The starting design is an 89-residue minibinder that lays two helices against a PTS EIIB type-3 domain-containing protein from Marinithermofilum abyssi.

Target sequence: MERGNRFTAMDRPIRAAILCTMGTTSRCLAEKIQTAAGAHGIPLQISAASVAEFEEIAPELDVLLLEPQVRHHQKSFAKTAALYGLPLAVVEPRAFATMNGDRVLQQMLDLLKRDA

Starting binder: SEEEEAKVKRFLKEFKEKYEEYKKEYEDNDGELTKEDVIDQLLILIADYKVFVKEYKDSKEEGSSVFKKMKIGVIKIFLEIVKLLLKLL

The predicted pose of the binder on its target:
Amino acid sequence: MERGNRFTAMDRPIRAAILCTMGTTSRCLAEKIQTAAGAHGIPLQISAASVAEFEEIAPELDVLLLEPQVRHHQKSFAKTAALYGLPLAVVEPRAFATMNGDRVLQQMLDLLKRDA
Amino acid sequence: SEEEEAKVKRFLKEFKEKYEEYKKEYEDNDGELTKEDVIDQLLILIADYKVFVKEYKDSKEEGSSVFKKMKIGVIKIFLEIVKLLLKLL
Repeated sequence: MERGNRFTAMDRPIRAAILCTMGTTSRCLAEKIQTAAGAHGIPLQISAASVAEFEEIAPELDVLLLEPQVRHHQKSFAKTAALYGLPLAVVEPRAFATMNGDRVLQQMLDLLKRDA
Repeated sequence: SEEEEAKVKRFLKEFKEKYEEYKKEYEDNDGELTKEDVIDQLLILIADYKVFVKEYKDSKEEGSSVFKKMKIGVIKIFLEIVKLLLKLL
């Protein structure tokens, strides 16, 4: 059953979002993460979403990422995320600034592994 | 075009909002933010600017009045962040 990484044989894509105040950079990062997921054979749907959209999209997500600049709201988002069983983490600031899709993908997978 | 000018104005508006939220966080924490936090914020905003400008690299609008106003607004914010860094040194 274990194929080295339990995420590579999933029947449906992981559904993820990056919460942001500005869509352009987070959309670019989401594309980088999507590319990294594709290279590792991990089915993923990831998009950028504004903080205003959070409650609307939360029921549809498996994992939530916060851009670093909204980290001061993390506790508030975590309370809401807990209602949906939704793990979340702040994107590492250096990985965000350098658009390091591989590092953020790993951050996301580590988060899902802890809650699985 | 009017659509591209709207995108440039929206970018500057959002860029300013992102900085203002950071500034509120800094003021609310009464200097608990470290030099590393300010550097991370600067790098993030540089990335935001570079991503936006890259999308305009082949655009006819790069030399427009609206685009130049946006660049000036971005430079002003970068200078404010440098002032914060100098306070921490």

The binder's first helix runs past the target's Met22, Gln69, Arg71 and His72. Its second sets Ile44 against the target's Pro68, Gln69 and Phe96, with salt bridges to Arg94 and Arg27 on either side. All structures and binding outcomes here are computer predictions, not measurements. Each variant mutates the reference, the best binder so far.

## Variant 1

Phe11, in the first helix, rests on the target's Met22. What is F11Y likely to do to binding?

Likely diminish it. No reliable pose emerges, so any explanation is tentative, but the added hydroxyl may suit this nonpolar contact poorly.

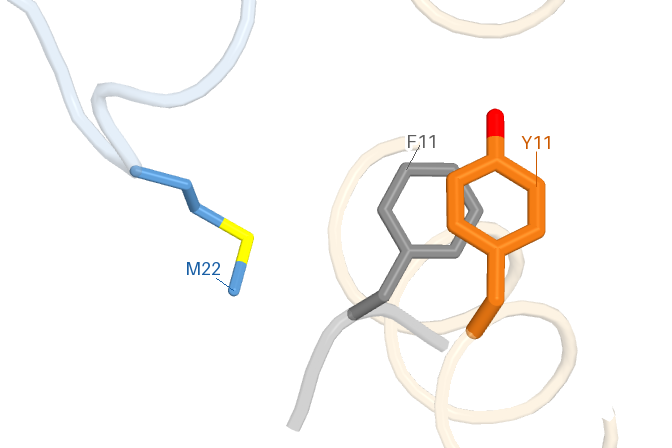
F11Y beside the target's Met22, with the old side chain gray, the new one orange and target residues blue. In every panel, a dashed line is a polar contact in that particular model; the text goes by what most predictions agree on, which may be fewer bonds.

## Variant 2

Val51, in the second helix, touches the target's Cys28. How does V51I affect affinity?

It has no discernible predicted effect. Isoleucine also reaches the target's Thr25 and Met99, so an extra methylene seems to fit without helping. Valine stays.

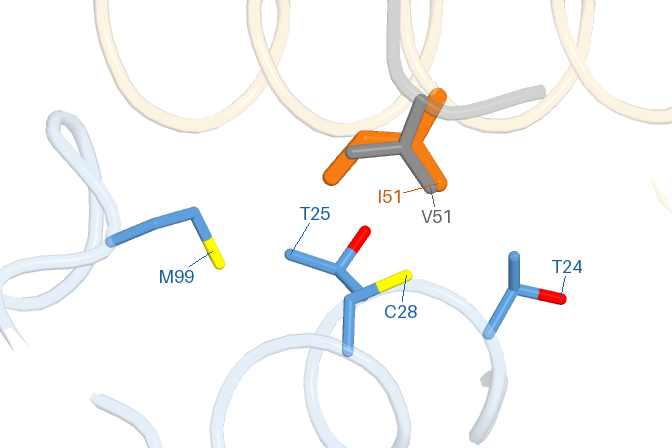
V51I with the target's Thr24, Thr25, Cys28 and Met99.

## Variant 3

Ala47, a turn earlier, lies against the target's Ala97. Is A47L a favourable change?

It is predicted to be neutral and is not kept. Leucine adds the target's Thr25, Phe96 and Met99, while the binder's Val51 leaves Cys28, perhaps offsetting the gain.

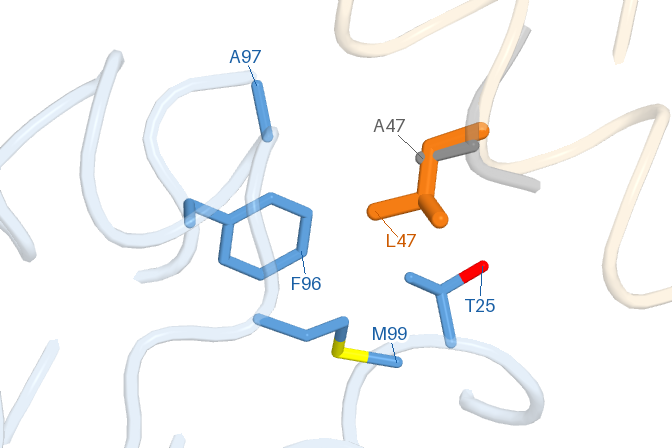
A47L with the target's Thr25, Phe96, Ala97 and Met99.

## Variant 4

The binder's Glu25 forms a salt bridge with the target's Arg71 and a hydrogen bond with His72. Its Asp48 touches the target's Met22 and hydrogen-bonds to Thr25. Do E25S and D48L together make a better or a worse binder?

A worse one, by prediction, with no dependable pose. Removing both carboxylates probably sacrifices their polar bonds, though the blame cannot be divided.

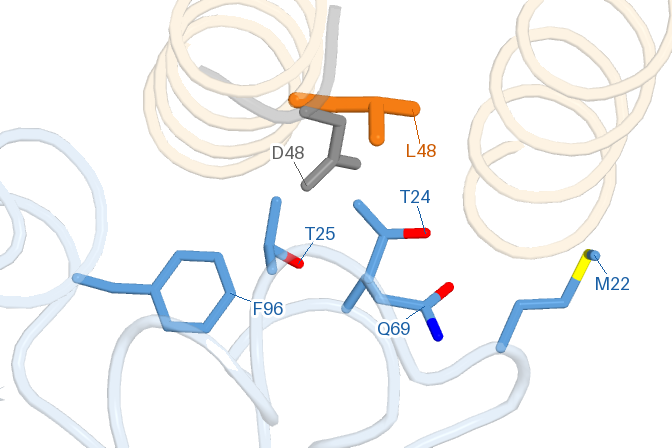
D48L with the target's Met22, Thr24, Thr25, Gln69 and Phe96.

## Variant 5

Lys18, in the first helix, touches the target's Met22, hydrogen-bonds to Gln69 and pairs with Glu67. Is K18N a gain-of-affinity mutation?

Yes, predicted affinity improves, and this becomes the reference. Asparagine retains only the Gln69 contact, but the binder's Asp48 now hydrogen-bonds to Gln69 and its Ile44 reaches Pro93. The shorter side chain may let the helices settle better, outweighing the lost salt bridge.

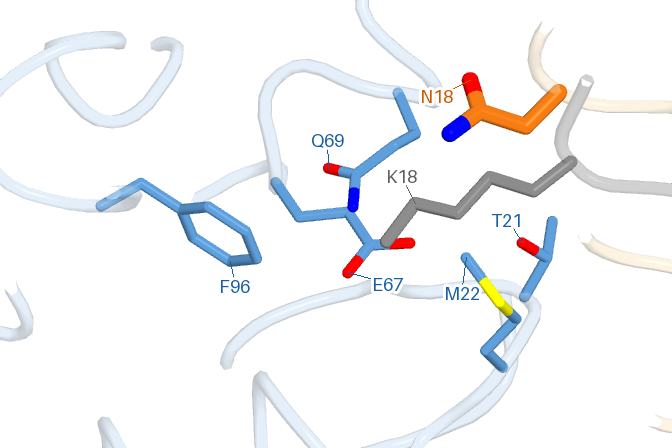
K18N with the target's Thr21, Met22, Glu67, Gln69 and Phe96.

## Variant 6

Along the same helix, Glu14 leans on the target's Met22, and Glu21 on its His72. What are E14K and E21Q likely to do to binding?

Likely enhance it, so both are carried forward. The new residues keep the same partners, leaving the gain unexplained by contacts. Less negative charge near the target's Glu67 might help, but neither mutation can be credited alone.

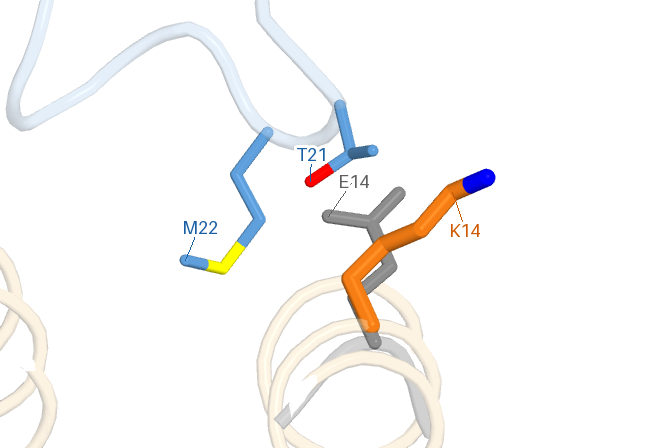
E14K with the target's Thr21 and Met22.

## Variant 7

The binder's Glu25 still pairs with the target's Arg71. What is the effect of E25L on affinity?

Computed affinity decreases. Leucine only grazes Arg71, and a new hydrogen bond from the binder's Gln21 to His72 does not compensate. Together with variant 4, this suggests that the negative charge matters here.

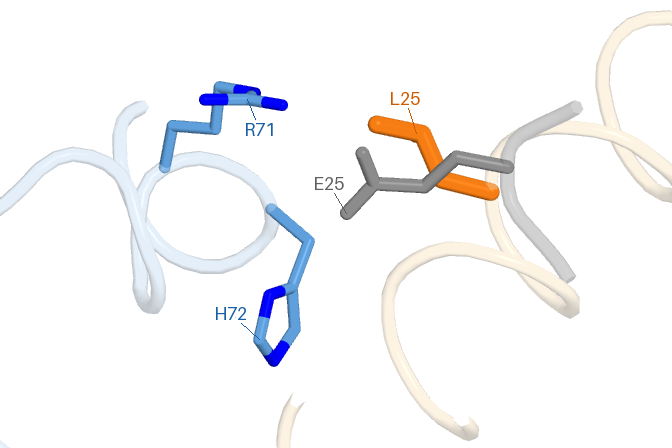
E25L with the target's Arg71 and His72.

## Variant 8

Lys14 rests on the target's Met22, while Ile44 sits among its Pro68, Gln69, Pro93 and Phe96. Is combining K14R and I44V favourable?

The prediction is neutral, and the reference stands. Both replacements keep the same partners, plausibly because each preserves the original chemistry, although opposing effects could cancel.

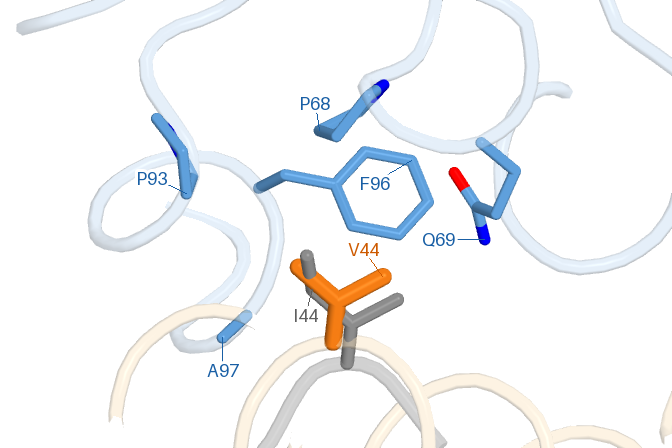
I44V with the target's Pro68, Gln69, Pro93, Phe96 and Ala97.

## Variant 9

The binder's Glu32, in a loop, has no lasting target contact. Its Ala47 touches the target's Ala97, and its Glu55 pairs with Arg27. Do E32K, A47N and E55Q make a better or a worse binder?

A better one, as modelled, and all three are kept. Lys32 remains off the interface, Asn47 touches the target's Ala97 and Met99, and Gln55 gives up the salt bridge, just brushing Thr24. The gain could come from a closer fit at position 47 or from the shift toward positive charge.

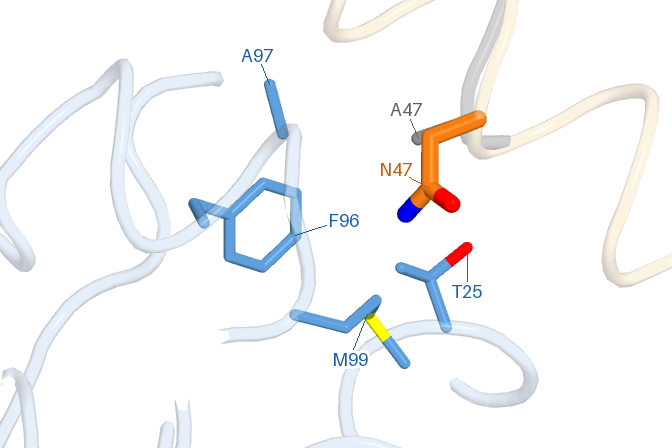
A47N with the target's Thr25, Phe96, Ala97 and Met99.

## Variant 10

The binder's Gln21 lies against the target's His72. Does Q21M bring a gain in affinity?

No, it reduces predicted affinity. Methionine touches the same histidine, so contacts alone give no explanation. A polar amide may suit this spot better than a thioether.

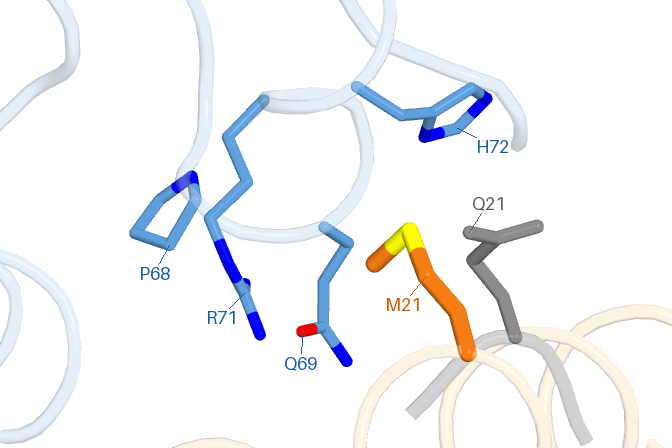
Q21M with the target's Pro68, Gln69, Arg71 and His72.

## Variant 11

Leu45, in the second helix, only skims the target's Gln69. What is L45V likely to do to binding?

Likely nothing, and leucine stays. Valine has no persistent target contact, but there was probably little to lose.

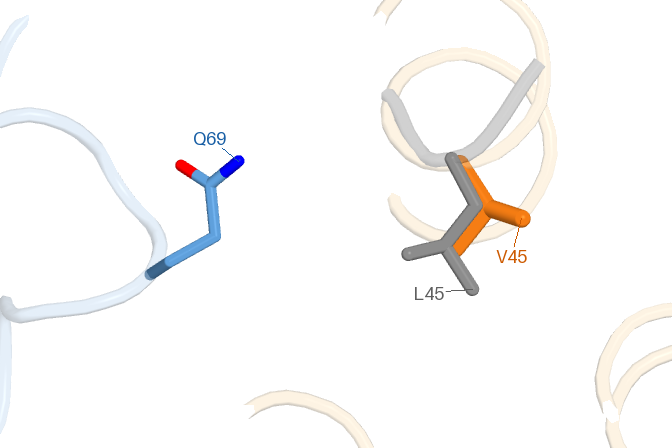
L45V with the target's Gln69.

## Variant 12

The binder's Leu43 packs against the target's Arg94. How does L43I affect affinity?

Affinity is predicted to decrease. Isoleucine touches the target's Ala97 instead. The binder's Ile44 loses Pro93, and its Asn47 trades packing on Ala97 and Met99 for a hydrogen bond to Ala97's backbone. Branching nearer the helix backbone may disturb the neighbours' fit.

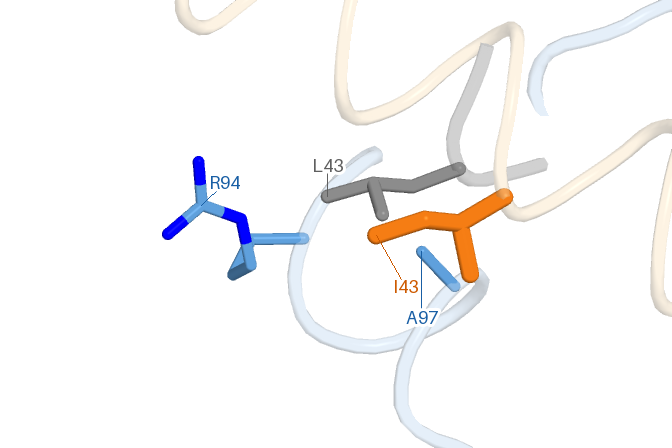
L43I with the target's Arg94 and Ala97.

## Variant 13

The binder's Asp40 touches the target's Pro93 and pairs with Arg94, while its Asn47 meets Ala97 and Met99. Are D40E and N47H favourable together?

No, they are predicted to be strongly unfavourable, and no convincing pose remains. The longer acid may misalign the salt bridge, or the rigid imidazole may fit badly. Size alone at position 47 is a doubtful explanation, since leucine was tolerated earlier.

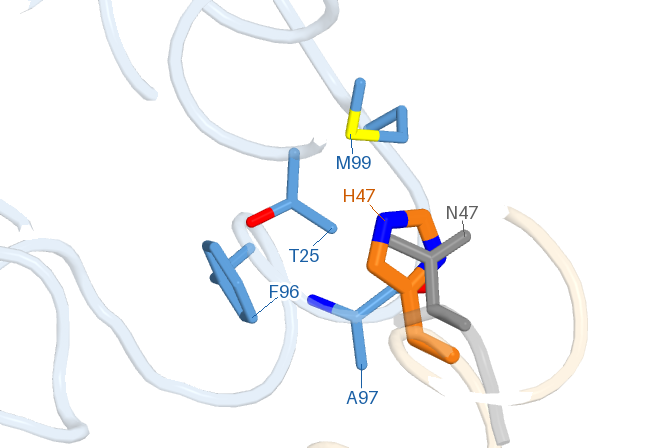
N47H with the target's Thr25, Phe96, Ala97 and Met99.

## Variant 14

Leu45 remains at the fringe of the target's Gln69. Does L45F make a better or a worse binder?

A better one in the prediction, and it becomes the reference. Phenylalanine packs against Gln69, the binder's Asn47 gains a hydrogen bond to the backbone of Phe96, and its Val51 reaches the target's Thr25. The ring probably spans a gap that leucine and valine leave open.

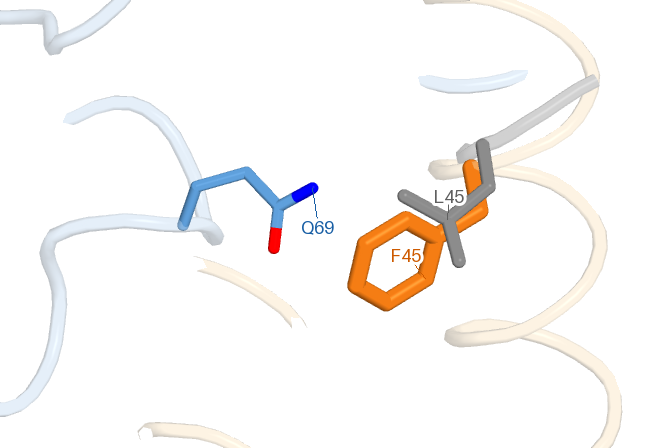
L45F with the target's Gln69.

## Variant 15

The binder's Asp37 has no stable target contact, and its Val51 sits on the target's Thr24 and Thr25. Do D37Y and V51M raise affinity?

No, modelled affinity falls. Tyr37 hydrogen-bonds to the target's Arg71, and Met51 touches Thr25 and Cys28. However, the binder's Gln41 and Phe45 lose their hold on Gln69, and its Asn18 loses a hydrogen bond to Thr21. Either larger side chain could be nudging the binder out of place.

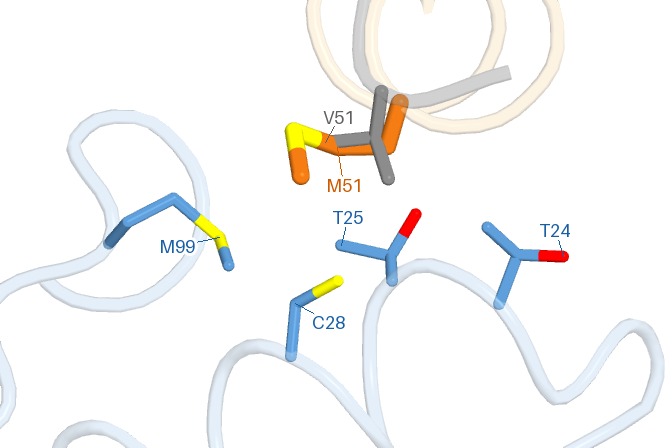
V51M with the target's Thr24, Thr25, Cys28 and Met99.

## Variant 16

Lys54, in the second helix, makes no sustained contact with the target. What is K54A likely to do to binding?

Likely nothing, so lysine stays. Alanine is also off the interface, which probably explains the result, although the binder's Asn18 loses its hydrogen bond to the target's Thr21.

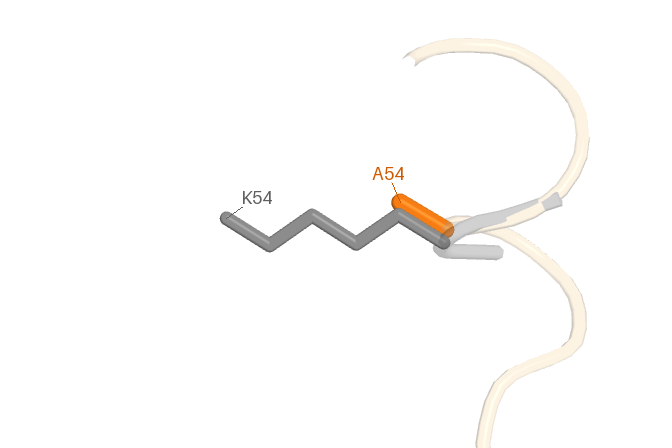
K54A, with no target residue close enough to draw.

## What the target asks of a binder

The best design is variant 14, which carries E14K, K18N, E21Q, E32K, L45F, A47N and E55Q. It has a confidently modelled interface and is predicted to bind far better than the start.

Final binder: SEEEEAKVKRFLKKFKENYEQYKKEYEDNDGKLTKEDVIDQLLIFINDYKVFVKQYKDSKEEGSSVFKKMKIGVIKIFLEIVKLLLKLL

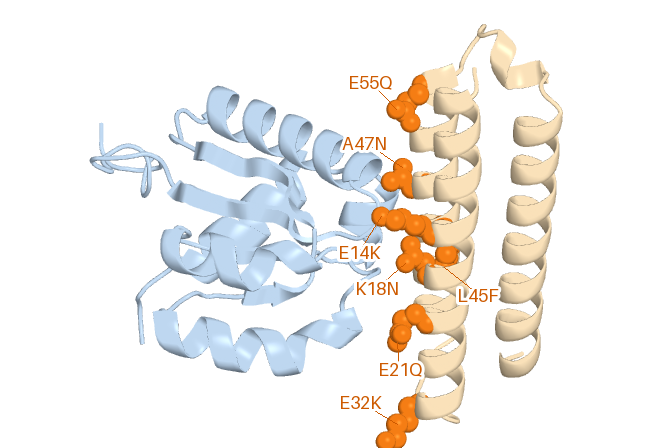
The final complex, with the target pale blue, the binder pale orange and side chains that differ from the start as orange spheres.

The predictions favour surrounding the target's Gln69 with a short amide at binder position 18, an aromatic ring at 45, and hydrogen bonds from Gln41 and Asp48. Nonpolar packing comes from Phe11 on the target's Met22, Leu43 on Arg94, a branched residue at 44 against Pro68, Pro93 and Phe96, and valine or isoleucine at 51 near Thr25.

They also favour keeping the binder's Glu25 opposite the target's Arg71 and its Asp40 opposite Arg94, whereas the salt bridges to Glu67 and Arg27 appear dispensable. Lysine at binder position 14, glutamine at 21 and asparagine at 47 suit the modelled interface, though each arrived alongside other mutations.

The changes to avoid, on these predictions, are tyrosine at 11, methionine at 21, isoleucine at 43 and loss of the acid at 25, along with the pairs E25S/D48L, D37Y/V51M and especially D40E/N47H. Added contacts alone are a poor guide, and a mutation is best judged together with what its neighbours gain or lose.